Mutations in a nanobody designed against a Holliday junction resolvase

Target, Holliday junction resolvase: MKVFLVIDGEPVGKERPRFNLATKRTYTPQKTKDYEELIKWLYQSKVRHYFTGYIKMTLRCYYSIAKSNSKKIKEQKRNNVLRPNKKPDIDNVVKIIADSLNEIAYKDDTQIVEVVASKYYSDKPRVEVILEDVI

Starting nanobody: EVQLVESGGGLVQAGGSLRLSCAASGFDFSDYFFTWYRQAPGKEREWVAAINDEGSTPYADSVKGRFTISRDNSKNTVYLQMNSLKPEDTAVYYCNVFGVGYDDPLPSYWGQGTQVTVSS

Modelled complex:
């Protein structure tokens, strides 16, 4: 089984819980919580598949092209001559996607035995997620 | 050809209301999911609200209770009703359509955006 999911908007990475010195508590930034909620909702709304075995996850992460870039730089980014060297780090994008789909697409992201992830620029920032059985 | 056209933006005082519209053409509207995103100057686009083909409507926490997303399949239009507007809601608002599937998902599409400005 192979499943596609597209999360539109700039890639978001799993941030470490922040510590509030005044309250002595850890917390997760709201941007991260909103993104996780969207991922869960997207999967639950359209995808009717639950993975019970080994999983391969493929991510294609598309970062926005700054409006202030020159025409030459924008074209180099569109053609993938230039690749994103900026936050979020790709491992944090993998982490937020994998964590968000626990008990949604699979029981536990420990079932993911293979990950392929790539950073690109695009005029259409998004994260493309592919989940497939490994047999 | 897929097209999304946002309208209804403008200047409004804090506490006021606006209704954004997203008119869609070039696809079977009833089969798709829609989102509203916004982008303030110097910030990244952030998700605001979404609606699926069954009327499920999640919201970002910052807009819950103030914004309502809806769709009218007979008019091929998605709406965002924005109440109790705050200066921090100032942004360009984008409508987006996306598909989720098994093998060949429809590519996502964005509108051009509509400016919302909330004065204090």
């Amino acid at each position: 089984m192979k499943v596609f999911l597209v999360i539109d908007g700039e890639p978001v990475g799993k941030e470490r819980p922040r510590f509030n010195l005044a309250t002595k508590r850890t917390y997760t930034p709201q941007k991260t919580k909103d993104y996780e909620e969207l991922i869960k909702w997207l999967y639950q709304s359209k995808v009717r598949h639950y993975f019970t075995g080994y999983i391969k996850m493929t991510l294609r992460c598309y970062y926005s092209i700054a409006k202030s870039n020159s025409k030459k730089i924008k074209e180099q980014k569109r053609n993938n001559v230039l690749r994103p060297n900026k936050k979020p780090d790709i491992d944090n994008v993998v982490k937020i996607i994998a964590d968000s789909l626990n008990e949604i697409a699979y029981k536990d992201d420990t079932q993911i035995v293979e990950v392929v992830a790539s950073k690109y620029y695009s005029d259409k920032p998004r994260v493309e997620v592919i989940l497939e059985d490994v047999i | 050809e897929v097209q999304l056209v946002e309208s209804g933006g403008g200047l409004v005082q804090a506490g006021g209301s606006l209704r954004l519209s997203c008119a869609a053409s070039g696809f079977d509207f009833s089969d798709y999911f829609f989102t509203w995103y916004r982008q303030a100057p110097g910030k990244e686009r952030e998700w605001v609200a979404a609606i699926n083909d069954e009327g499920s409507t999640p919201y970002a926490d910052s807009v819950k209770g103030r914004f309502t997303i809806s769709r009218d399949n007979s008019k091929n239009t998605v709406y965002l009703q924005m109440n109790s507007l705050k200066p921090e809601d100032t942004a360009v608002y984008y409508c987006n359509v996306f598909g989720v599937g098994y093998d060949d998902p429809l590519p996502s599409y964005w509108g051009q955006g509509t400016q919302v400005t909330v004065s204090s």

The site comprises a target helix bearing Leu38, Trp41, Leu42, Ser45 and Lys46, and a target strand running from Lys2 to Asp8. The nanobody's CDR1 and CDR2 loops face the helix, CDR3 follows the strand, and framework residues touch both. Numbering is sequential along each chain, and residues belong to the nanobody unless assigned to the target. No binder was made or tested; all structures and binding effects are predictions. The baseline is the best design so far.

1. The variant combining Ser56 to Phe, Tyr59 to Ala and Val100 to Asp is predicted to perform far worse than the baseline. It has no reliable pose. Ser56 in CDR2 had hydrogen-bonded to target Trp41, which Phe cannot do, while Tyr59 only grazed target Glu37. Val100 in CDR3 had packed against target Leu5 and Lys46, where burying a carboxylate could be costly.

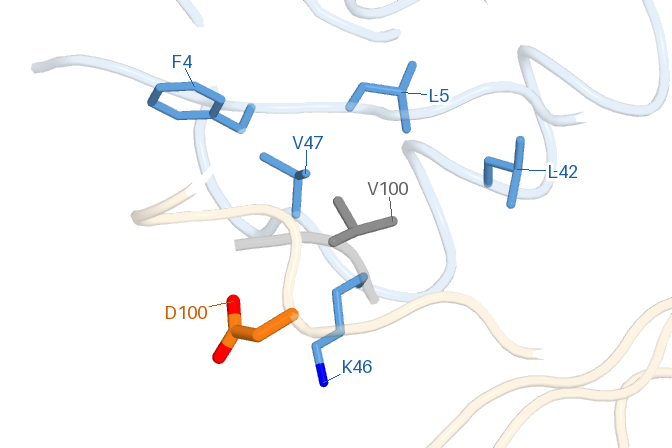
Val100 to Asp, overlaid on the earlier pose near target Leu5, Leu42 and Lys46, with the old side chain gray, the new orange and target residues blue. Each close-up shows one of several predicted models, with close polar atoms joined by dashes; the text counts only contacts that most of the models share.

2. With Phe33 to His and Ser108 to Thr, predicted binding is about as strong as before. In CDR1, His33 gives up packing on target Trp41 but still meets target Ser45 and Lys46, adding a hydrogen bond to the former's backbone. In CDR3, Thr108 loses the serine's hydrogen bond to target Asp8. These changes may cancel, and neither mutation is retained.

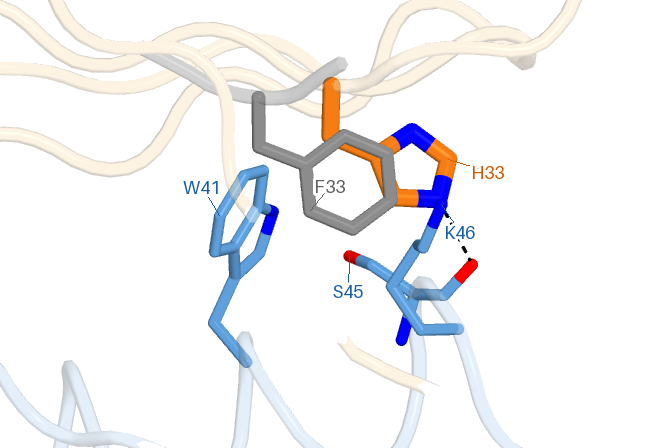
Phe33 to His beside target Trp41, Ser45 and Lys46.

3. The computed binding call for Gly99 to Gln is no appreciable change. Neither residue makes a persistent target contact from this CDR3 position, although Tyr102 gains a hydrogen bond to the backbone of target Val47. The starting design remains the baseline.

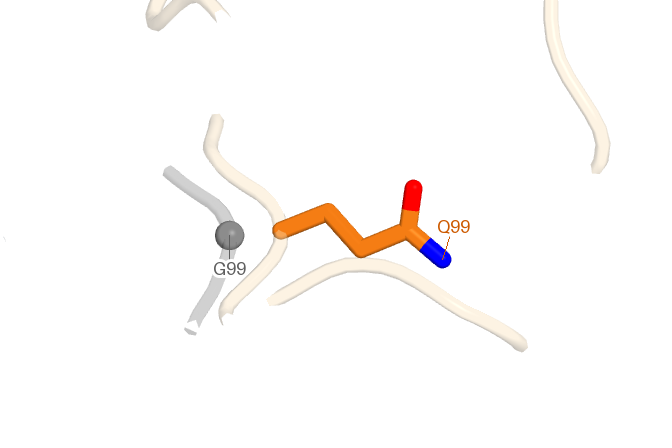
Gly99 to Gln, with no target residue near enough to draw.

4. Asn96 to Asp, Phe98 to Ser and Gly101 to Arg, all in CDR3, leave predicted affinity roughly matched to the baseline. Asp96 forms a salt bridge with target Lys124 but sits near the like charge of target Asp8, which loses contacts with Tyr37, Ser108 and Trp110. Ser98 only brushes target Leu42, where Phe had packed. Arg101 preserves the backbone hydrogen bond to target Phe4. The variant is set aside.

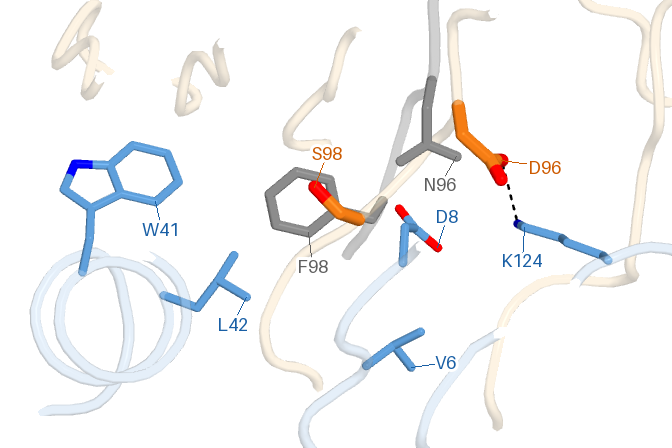
Phe98 to Ser and Asn96 to Asp near target Asp8, Leu42 and Lys124.

5. Given Ala50 to Lys and Asn52 to Arg, binding is expected to be greatly diminished. No dependable pose emerges. Both original CDR2 residues packed against target Trp41, and Asn52 also hydrogen-bonded to target Ser45. Two long, positive side chains plausibly crowd this closely fitted patch.

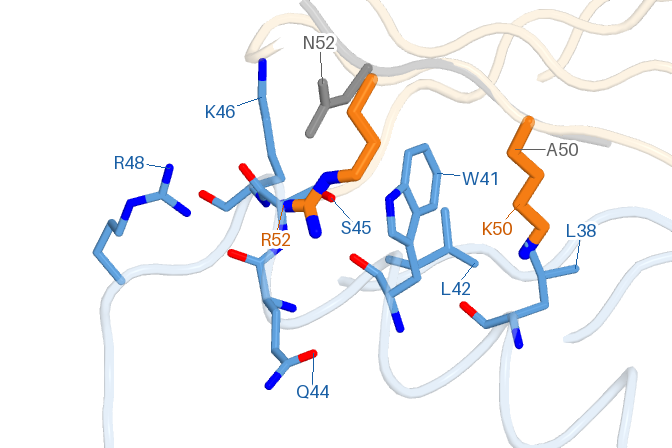
Asn52 to Arg and Ala50 to Lys, overlaid on the earlier pose near target Trp41, Leu42 and Ser45.

6. The variant with Phe33 to Tyr, Ser56 to Glu and Asn96 to Gln is predicted to perform far below the baseline. Its placement is uncertain. Phe33 and Ser56 had contacted target Trp41, and Asn96 target Asp8. Each replacement is larger and may disturb the fit, but their effects cannot be separated.

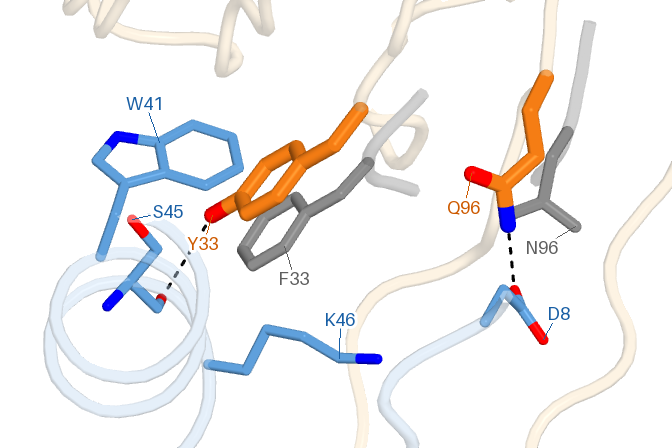
Phe33 to Tyr and Asn96 to Gln near target Asp8, Trp41 and Ser45.

7. With Gly101 to Pro, Pro105 to Val and Tyr109 to Phe, the model expects much weaker binding. CDR3 had engaged target Phe4 through Gly101's backbone and Pro105's ring, while Tyr109 had no lasting contact. Proline lacks an amide hydrogen and restricts the backbone, so it could disrupt strand pairing at 101, though no credible pose is available to confirm this.

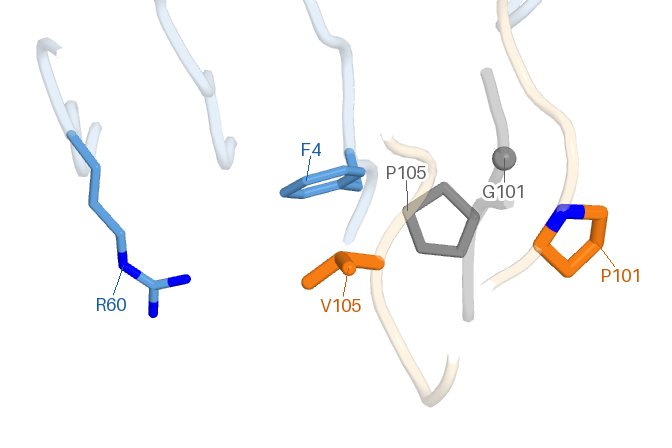
Pro105 to Val and Gly101 to Pro near target Phe4 and Arg60.

8. The computed call for Phe33 to His, Phe98 to Thr and Ser108 to Thr is a gain. His33 packs against target Trp41 and Lys46, Thr98 against target Leu42, and Thr108 against target Asp8. Only Thr98 distinguishes this from variant 2, so it appears helpful in this combination, perhaps because a compact, β-branched residue suits an extended backbone while still reaching the leucine. This variant becomes the baseline.

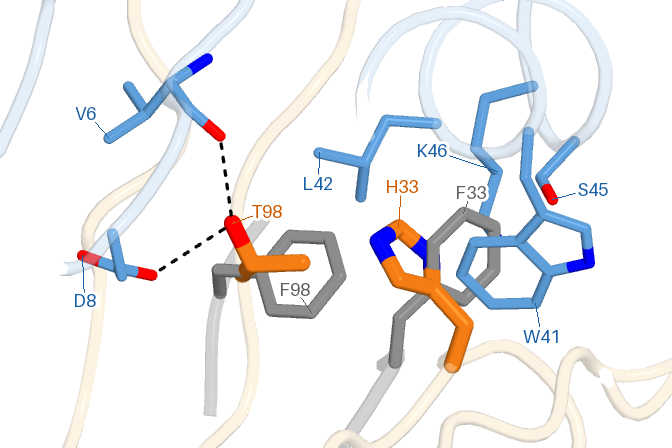
Phe33 to His and Phe98 to Thr near target Trp41, Leu42 and Lys46.

9. Tyr32 to Gly with Glu54 to Gln sharply decreases predicted affinity. The complex is not confidently placed. In the baseline, Glu54 in CDR2 forms a salt bridge with target Arg48, which neutral Gln cannot keep. Tyr32 only skims target Lys46, but its ring may support CDR1. Either loss could matter.

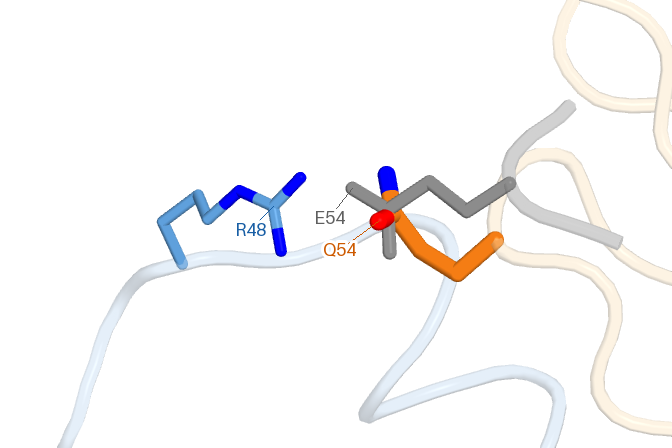
Glu54 to Gln beside target Arg48.

10. Given Asn96 to His and Tyr102 to Leu, the model expects diminished binding. His96 retains the hydrogen bond and packing with target Asp8. Tyr102 had packed against target Met1, Val3 and Val47 and hydrogen-bonded to the backbone of target Arg48, whereas Leu makes only a backbone bond to target Phe4. Losing the ring and hydroxyl is the likelier cause.

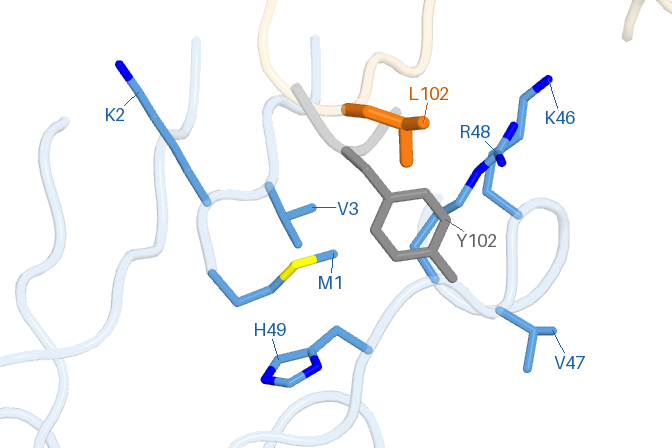
Tyr102 to Leu near target Met1, Val3, Val47 and Arg48.

11. The Pro58 to Gly variant is predicted to perform far worse than the baseline. It yields no trustworthy pose. Pro58 had packed against target Trp41, and glycine removes both that surface and a restraint on CDR2, which this particular design may need.

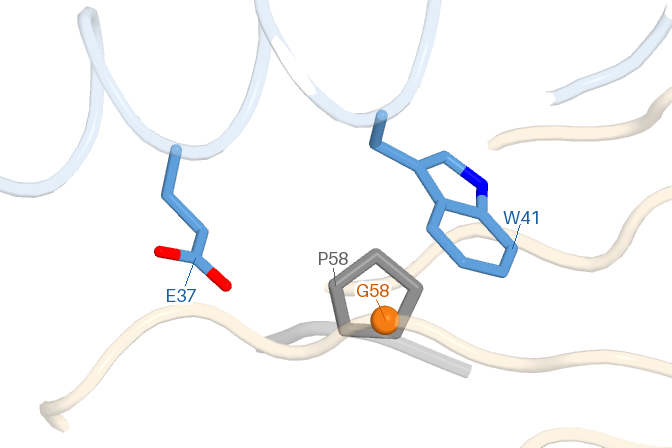
Pro58 to Gly near target Glu37 and Trp41.

12. With Asn52 to Phe, Ser56 to Phe and Val100 to Trp, predicted binding is much weaker. No pose is well supported. Asn52 and Ser56 had hydrogen-bonded to target Ser45 and Trp41, respectively, and Val100 had fitted against target Leu5 and Lys46. The aromatic replacements forfeit those bonds and may be too bulky.

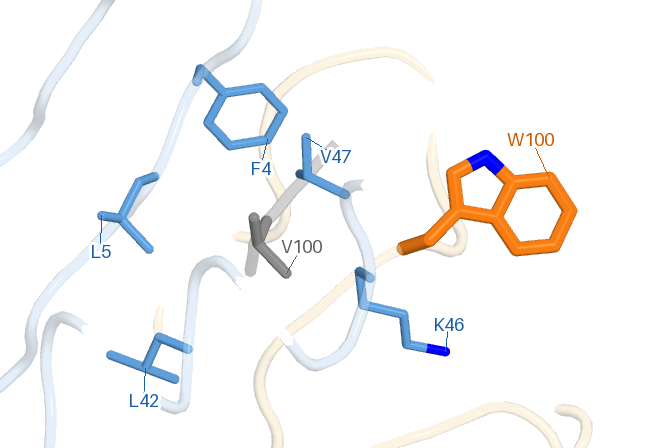
Val100 to Trp, overlaid on the earlier pose near target Leu5, Leu42 and Lys46.

13. The computed call for Gly99 to Gln with Asp103 to Gly is a gain. Gln99 keeps a backbone hydrogen bond to target Val6 that the baseline already has. Gly103 adds one to target Lys2, which Asp had scarcely reached, and Pro105 gains packing on target Glu128 and Ile130. Glycine's flexibility may let the strand pairing extend, although it was not tried alone. Both mutations enter the baseline.

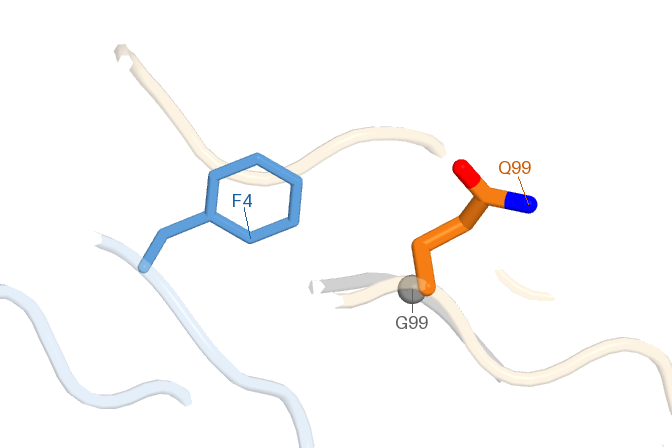
Gly99 to Gln beside target Phe4.

14. Pro58 to Gly, applied to the updated baseline, greatly increases predicted affinity. Gly58 hardly touches target Trp41, and Ser56's hydrogen bond to that ring and Lys64's salt bridge to target Glu37 disappear. In exchange, Trp47, Asn52 and Ala60 gain packing on target Glu37, Ser45 and Asp34, respectively. The contrast with variant 11 suggests that a looser CDR2 can settle against the helix once CDR3 is better anchored. Gly58 is carried forward.

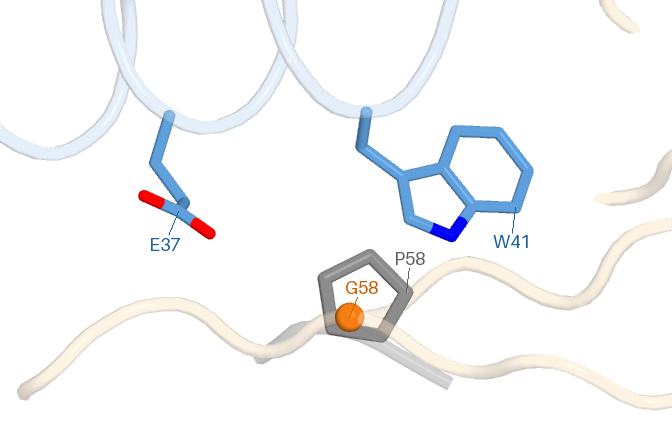
Pro58 to Gly beside target Glu37 and Trp41.

15. Given Thr57 to Tyr, binding is expected to be diminished. Both residues make only marginal contact with target Trp41 from CDR2, so the contacts do not explain the decline. Thr57 stays.

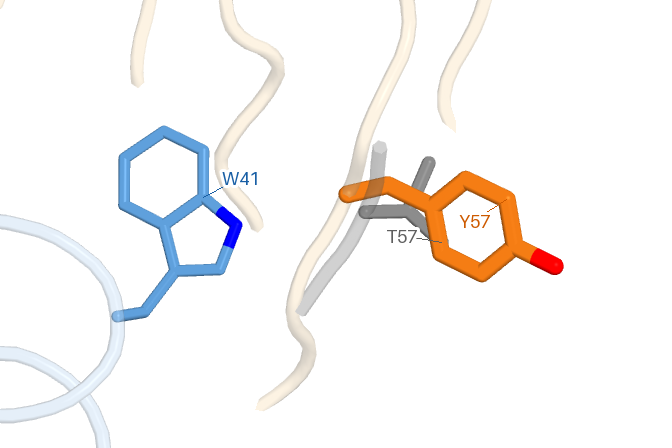
Thr57 to Tyr beside target Trp41.

16. The variant with Asn52 to Ser and Leu106 to Gly is predicted to perform on par with the baseline. Ser52 retains packing on target Trp41 but not Ser45, and Gly106 in CDR3 loses contact with target Phe4. His33 and Thr57 gain contacts with the helix, perhaps offsetting these losses and others at Ala60, Asn96 and Thr98. The baseline is unchanged.

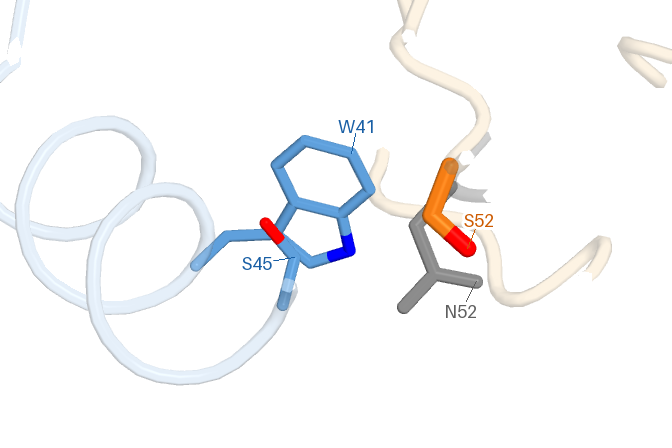
Asn52 to Ser beside target Trp41 and Ser45.

17. The Glu54 to Gly variant is predicted to bind far less strongly. Glu54 now only grazes target Arg48, and Gly makes no stable contact. Ala60 loses packing on target Asp34, while Thr57 gains a backbone hydrogen bond to target Trp41. These small shifts do not readily account for the drop; lost charge attraction or excess CDR2 flexibility may contribute.

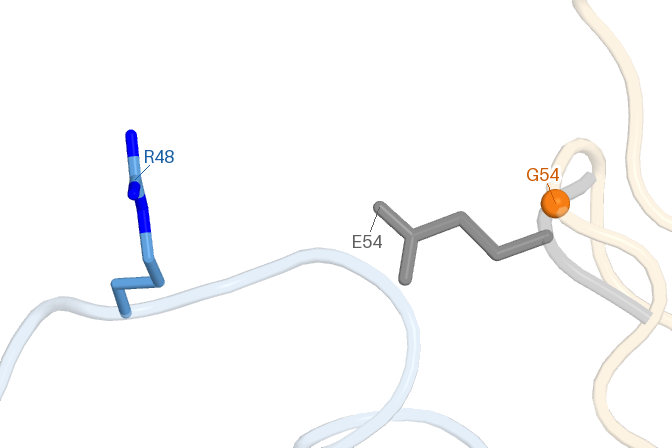
Glu54 to Gly beside target Arg48.

Variant 14 is the best design overall, with a confidently modelled interface and far better predicted binding than the start. It carries His33, Gly58, Thr98, Gln99, Gly103 and Thr108.

Final nanobody: EVQLVESGGGLVQAGGSLRLSCAASGFDFSDYHFTWYRQAPGKEREWVAAINDEGSTGYADSVKGRFTISRDNSKNTVYLQMNSLKPEDTAVYYCNVTQVGYGDPLPTYWGQGTQVTVSS

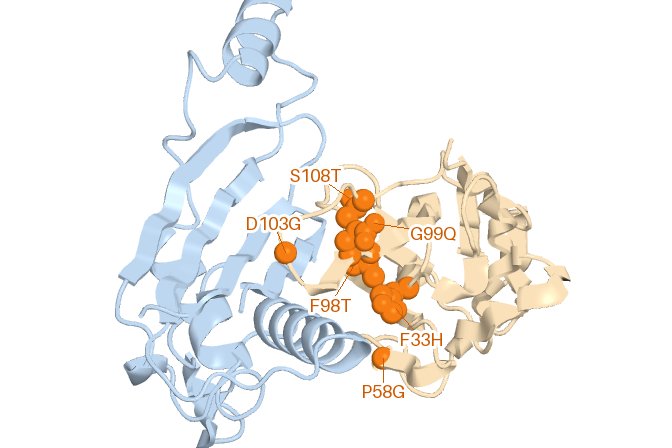
The final complex, with the target pale blue, the nanobody pale orange and side chains differing from the start as orange spheres.

Against this target, the predictions favor a CDR3 whose backbone pairs with target Val6, Phe4 and Lys2 through positions 99, 101 and 103, with glycine at 103. They favor compact Thr98 and hydrophobic Val100 against target Leu42, Tyr102's ring and hydroxyl near the target's amino terminus, and Pro105 over target Phe4. Target Asp8 is met by neutral hydrogen-bonding groups at 37, 96 and 108.

Along the helix, the predictions favor Trp47 against target Leu38, small residues at 50 and 52 against target Trp41, His33 beside target Lys46, and an acidic residue at 54. Gly58 is favored only with Gln99 and Gly103 in place. Tyr57 and Gly54 are individually disfavored. Bulky residues at 50, 52 and 56, Asp or Trp at 100, Pro at 101 and Leu at 102 also seem best avoided, although that evidence comes only from combined mutations.